The target is a bacterial protein containing a methyltransferase type 11 domain. Its site is formed by helices and adjoining loops, with both hydrophobic and charged side chains.

Target sequence: MNGNHRSALIDTLDPDLWVQTHRATYNRMAADYTRRIDDYAASEEAERFVRMTATSPVHEPSILDAGCGPGRDACLLKLAGARITGLELSEAMLYEAQLLDNEQLCQGDVRQLPLRSDAFDGVWCFAVLGHLPPVSVPSVLAEFRRVVGNGWLYIVVREGTGVRRTAWEETLPRYFTDFTLTGLTQQLYGANFSIKERGVWSGPDSHHWLHVIAQGT

The starting design is a helical minibinder of 92 residues: MESKAERRLRRLARRFLKRLGEYERNELLEAAREILRAIADSDDIDFEKYIEQIEELEEKIPEEDSPAFRYLRRALRQLLIALRYIRRRRRR

Here is the predicted structure of the unmutated complex.
Amino acid sequence: MNGNHRSALIDTLDPDLWVQTHRATYNRMAADYTRRIDDYAASEEAERFVRMTATSPVHEPSILDAGCGPGRDACLLKLAGARITGLELSEAMLYEAQLLDNEQLCQGDVRQLPLRSDAFDGVWCFAVLGHLPPVSVPSVLAEFRRVVGNGWLYIVVREGTGVRRTAWEETLPRYFTDFTLTGLTQQLYGANFSIKERGVWSGPDSHHWLHVIAQGT
Amino acid sequence: MESKAERRLRRLARRFLKRLGEYERNELLEAAREILRAIADSDDIDFEKYIEQIEELEEKIPEEDSPAFRYLRRALRQLLIALRYIRRRRRR
């Protein structure tokens, strides 16, 4: 019947083991990862997103930096006029974020946000969804929809198909989910978001990155 | 008249200035603190001057992974991003 045996493949890990493997890897590589990404500044995107989340000229929109890592983007979002709450699972990445004196930080898993419904005007999700197993993406988007209501969502993900296994410096495992624009669009629609803007970047690492602004419907 | 972003920049500079004071003194931290103090206190921020000074200081930070240098690197990078952001908006 079954002439082919596969050893237990890491690409079939349960979602919790996948996420905990990433947590462990990022705890080990936090300083190096921070140096790699600290040069990037999505200034125009931050300004535009904050403006879209604002309900009046005097309202300071509340934005969740979901999977904030070392807190790189919080400065830009604050300069653009937002009040920021950062959420990150990795303890070492949270420590990096605390060094920047970010005012609101919490440890948490984007698959089940420890935050109440309708708490934010927007969610900033930059290079986060790719760190999750594909099966978890619908629940993450549902949590984003819950905390933002009819507000706004910004997503940046790597363009591609399927799941990849890789390693940081050859030894610390990482798994990635890549997205097509069509696939991401369908998942956002299924989570009651409508896409308002979308595009493709060539990133500093020579990969293509999808960016999408969506609004809860 | 000072913009909201410029007020936020001054607050950022004051926070970094305070945090840098919590580390052991060295020449790079003191140079950074002088730049931060100048930004926080100046009546009219000279963005090109401070961008150049920060870029020069960043090049001098050793690759060593000390707590002080790790923080300094992060603070200067964030300050540089903030200065460039505000400069860009003023040119519009």

Nothing here comes from an assay: all structures and effects on binding are predicted. Each variant is made from the best design so far, the incumbent, and compared with it.

How does the variant with R to K at position 74 fare against the starting design? It is predicted to fare far worse. R74, on the binder's fourth helix, forms a salt bridge with target D38 and hydrogen bonds to the backbone of target P70 and E96. Lysine still lies against target T34 and L100 and pairs with E96, but loses the D38 bridge and the backbone bonds. Charge alone seems insufficient without arginine's broad, hydrogen-bonding tip.

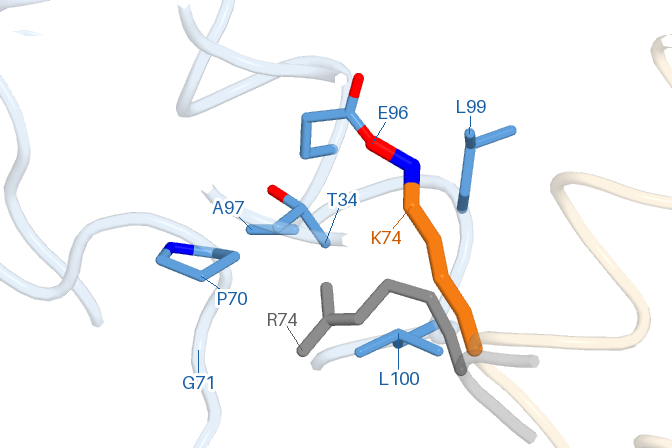
R to K at position 74, with the old side chain gray, the new one orange, and target residues including T34, P70, E96 and L100 blue. These views use one predicted model apiece and draw its polar contacts as dashes; the description keeps to bonds found in a majority of the models.

Does Y to R at position 85 affect binding? It seems to: predicted binding weakens. On the fourth helix, tyrosine rests against target S43, L76 and L79. Arginine leaves the leucines for salt bridges with target E44 and E47, while binder R8 loses its bonds to target E60 and K78. The new charge pairs probably fail to repay the lost hydrophobic cover.

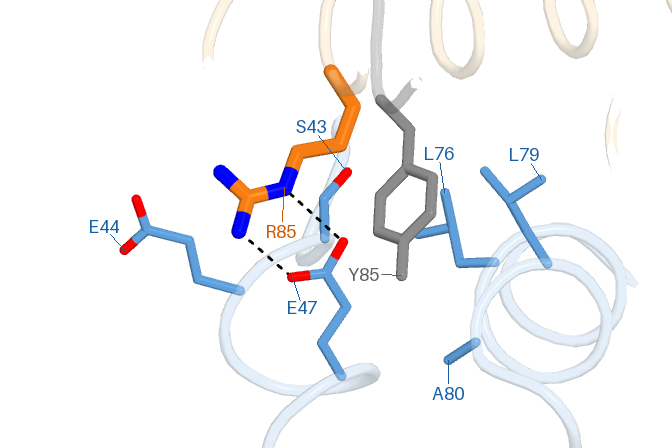
Y to R at position 85, near target S43, E44, E47, L76 and L79.

Before R to Y at position 74 and A to L at position 82 go on the order sheet together, do they hurt binding? Yes, predicted binding suffers greatly. The variant cannot be placed reliably on the target, so its contacts are unknown. Losing the bonds of binder R74 is a plausible cause, given the lysine result, but the larger side chain at 82, where alanine meets target L79, may also contribute.

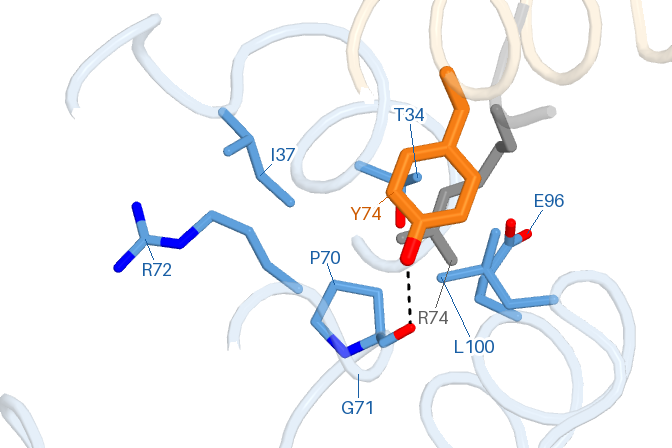
R to Y at position 74, with target T34, P70, R72, E96 and L100.

Should the variant with R to H at position 70 and Y to F at position 85 be considered a downgrade? No, it is a predicted upgrade. On the fourth helix, histidine replaces a salt bridge to target E96 with a hydrogen bond and also touches target A31. Phenylalanine keeps target L76 and L79 and trades S43 for E47 and A80, so a ring without a hydroxyl may suit this largely nonpolar patch. Binder R74 gains a salt bridge to target E96, while binder R77 loses one to target D39. Neither substitution can be credited alone, and both carry forward.

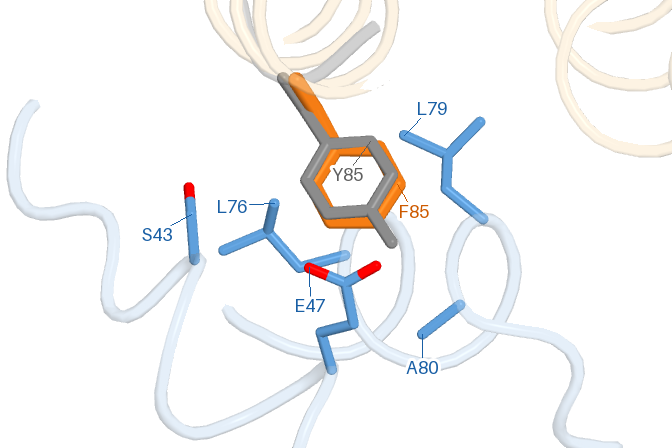
Y to F at position 85, beside target E47, L76, L79 and A80.

Does R to Y at position 89 give better affinity than the incumbent has? No, predicted affinity is about equal, and the incumbent stays. Near the end of the fourth helix, tyrosine leans on target E47 where arginine makes a salt bridge, and binder I86 gains contact with target L79. That bridge appears replaceable.

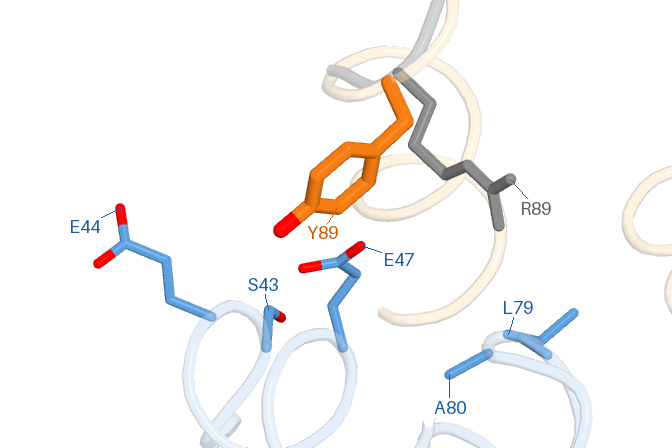
R to Y at position 89, near target E44, E47 and L79.

Does the variant with A to P at position 82 bind more tightly? No, it is predicted to bind far less tightly. Alanine only grazes target C75 and L79. Proline sits against L79, but binder R8 loses its bonds to target E60 and K78, and binder F16 leaves target L100. Proline lacks the backbone hydrogen that a helix needs, so it may distort the fourth helix in the middle of the interface.

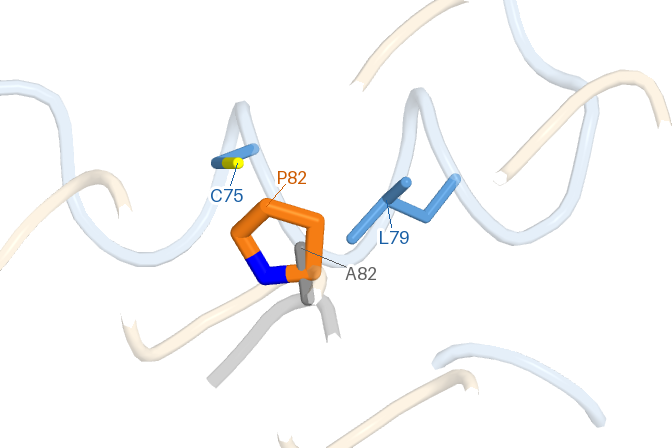
A to P at position 82, facing target C75 and L79.

How does R to Y at position 8 fare against the incumbent? It fares better in the prediction and is carried forward. On the first helix, arginine pairs with target E60 and bonds to the backbone of target K78. Tyrosine gives up those bonds, stays against target K78 and L79, and hydrogen bonds to target D101. Binder R15 also gains backbone bonds to target Q98 and L100, so the benefit may come partly from how the helix settles.

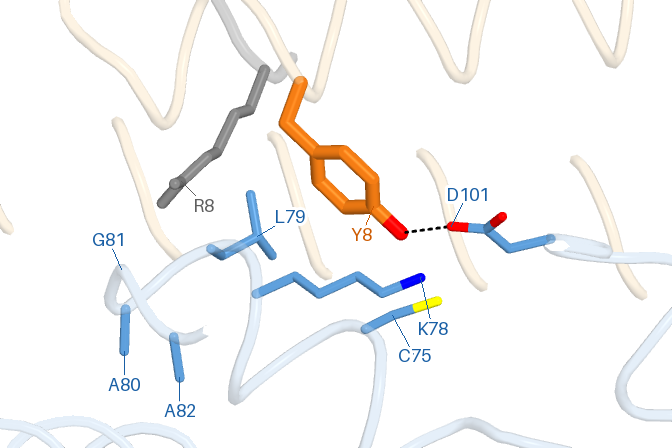
R to Y at position 8, among target C75, K78, L79 and D101.

Does R to Y at position 73 change how the binder binds? It doesn't appear to in the prediction, so arginine stays. This fourth-helix arginine lies against target R35, placing like charges together. Tyrosine removes that repulsion and bonds to the R35 backbone. The contacts look more favorable and do not explain the lack of gain.

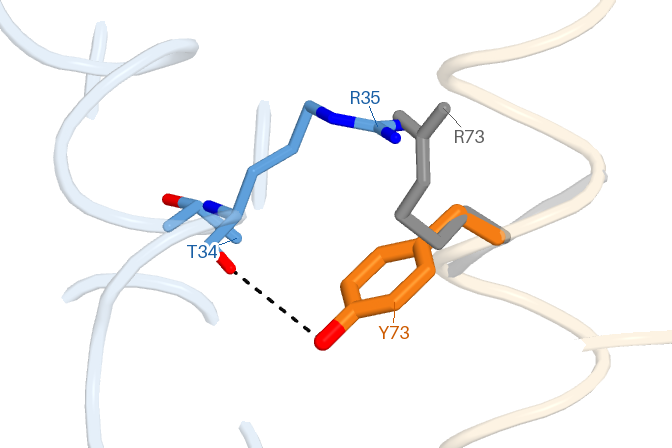
R to Y at position 73, beside target T34 and R35.

Before ordering R to M at position 89, should we expect it to hurt binding? No, it is predicted to be essentially neutral, and it is not kept. Arginine pairs with target E47 and bonds to the backbone of target L79, whereas methionine only brushes E47. Binder R88 also pairs with E47 in the incumbent, which may make R89 dispensable.

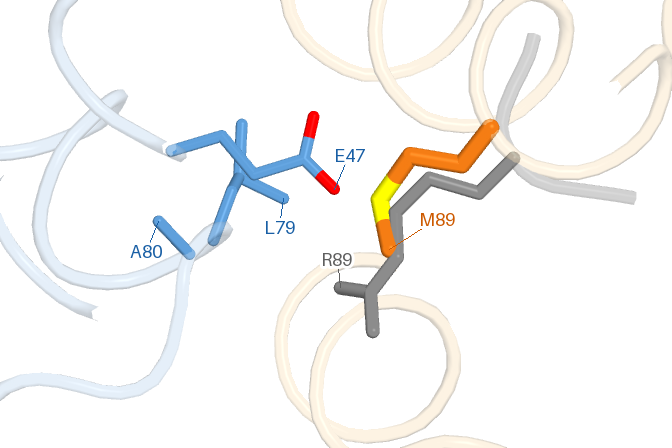
R to M at position 89, near target E47, L79 and A80.

Is R to K at position 89 a downgrade? No, it is computed to be a lateral move, leaving the incumbent in place. Lysine preserves the salt bridge to target E47 but not the bond to the backbone of target L79. Aromatic, nonpolar and positive side chains all fare alike here, suggesting a tolerant position.

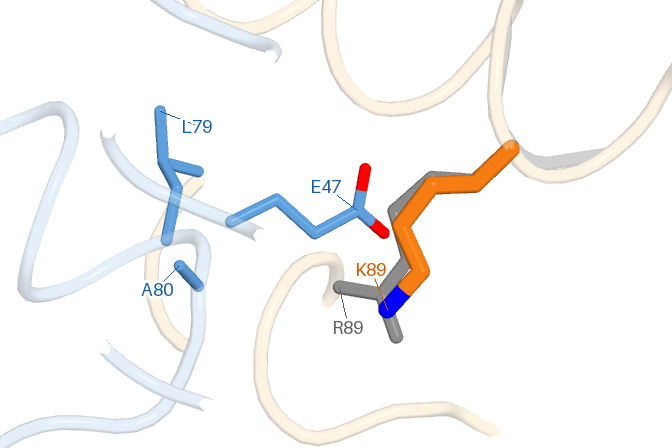
R to K at position 89, with target E47, L79 and A80.

Does A to M at position 82 improve affinity? No, modelled affinity is about equal, and alanine remains. Both side chains touch target L79. Elsewhere, binder R11 gains a salt bridge to target D101 but approaches the like charge of target K78. There seems to be room for a flexible side chain, which supports a backbone explanation for the proline result.

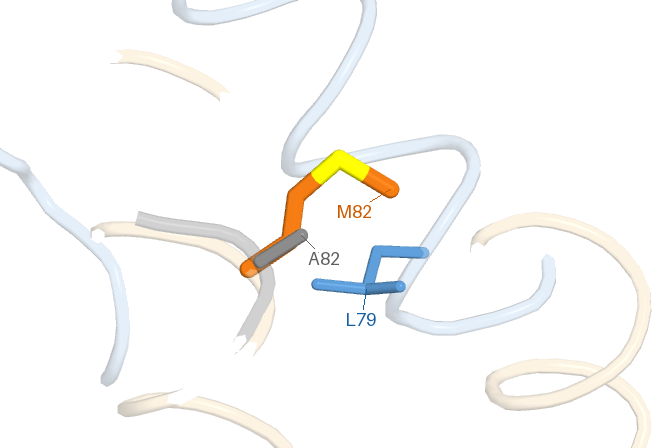
A to M at position 82, next to target L79.

Does the variant with F to P at position 16 bind more tightly? No, it is expected to bind about as tightly, and it is not adopted. Phenylalanine, on the first helix, touches target L100, while proline makes no lasting contact. New contacts, including a salt bridge from binder R84 to target D39, may compensate. Why this helix tolerates proline is not clear from the contacts.

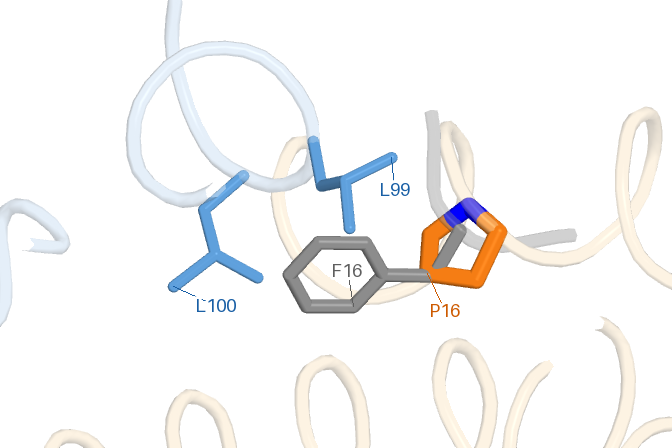
F to P at position 16, near target L99 and L100.

How does R to H at position 88 compare with the incumbent? It is predicted to fare about equally, so the incumbent stands. Arginine, late in the fourth helix, rests on target E44 and pairs with target E47, while histidine only skims E44. As at binder position 89, an individual bridge to E47 seems expendable.

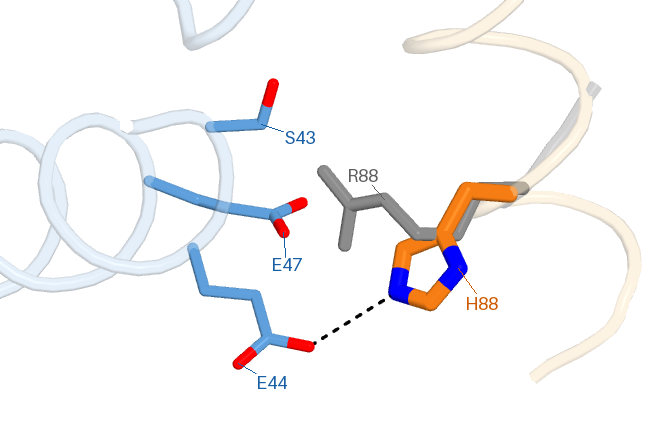
R to H at position 88, beside target S43, E44 and E47.

Does Q to R at position 78 affect binding? It seems to: predicted binding improves, and this variant becomes the incumbent. Glutamine, on the fourth helix, lies against target C75 and L100. Arginine keeps those contacts and adds a hydrogen bond to the backbone of target P70, probably thanks to its longer reach. Binder Y71 also gains contact with target L100, which may help.

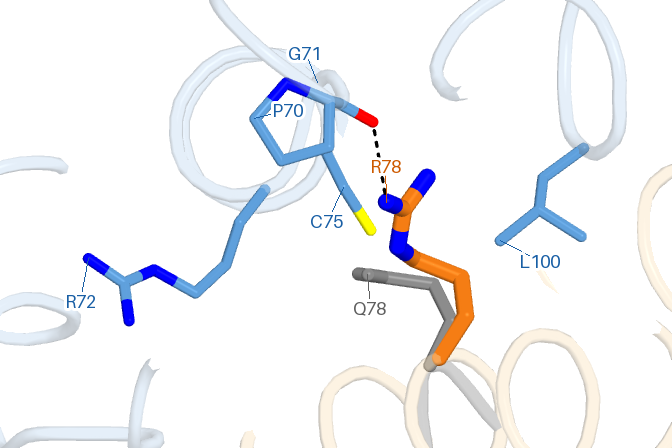
Q to R at position 78, among target P70, R72, C75 and L100.

If R to Y at position 73 goes on the order sheet for this incumbent, does it hurt binding? Yes, predicted binding suffers greatly, and arginine stays. Arginine now makes only glancing contact with target R35, yet the tyrosine variant yields no dependable bound arrangement. The same substitution is neutral when binder position 78 is glutamine, so its effect may depend on context, though no contacts explain how.

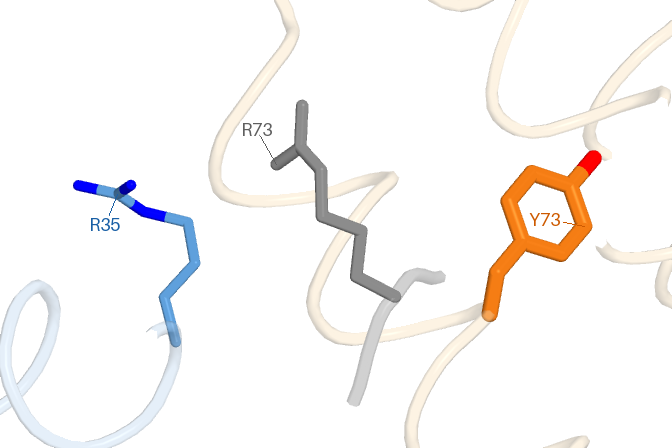
R to Y at position 73, laid onto the earlier design's pose beside target R35.

The best design overall combines R to Y at position 8, R to H at position 70, Q to R at position 78 and Y to F at position 85. It is predicted to bind far better than the start, with a confidently modelled interface.

Final sequence: MESKAERYLRRLARRFLKRLGEYERNELLEAAREILRAIADSDDIDFEKYIEQIEELEEKIPEEDSPAFHYLRRALRRLLIALRFIRRRRRR

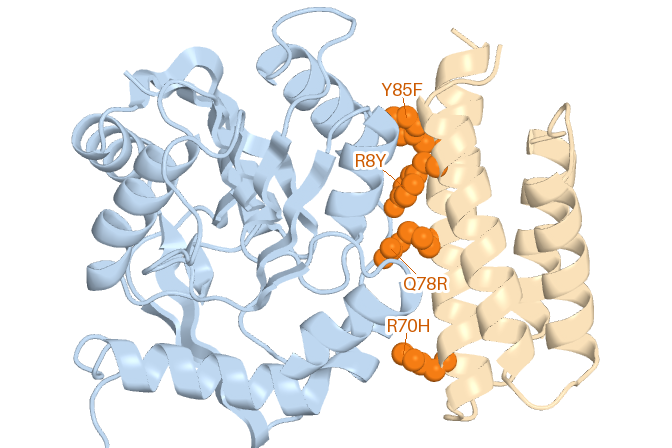
The final complex, with the target pale blue, the binder pale orange, and side chains that differ from the start as orange spheres.

Against this target, the predictions favor a binder whose fourth helix carries most of the interface, supported by the first. They favor arginine at binder positions 74 and 78, where it can lie against target L100 and hydrogen bond to the target backbone at P70. Around target L79 they favor aromatic rings: tyrosine at binder position 8, which also bonds to target D101, and phenylalanine at 85. That phenylalanine is supported only together with histidine at 70, which bonds to target E96.

Binder position 82 accepts alanine or methionine, and positions 16, 88 and 89 tolerate the individual substitutions tried. The predictions argue against replacing binder R74, even with lysine, against exchanging the ring at 85 for arginine, against proline at 82, and against tyrosine at 73 once 78 is arginine.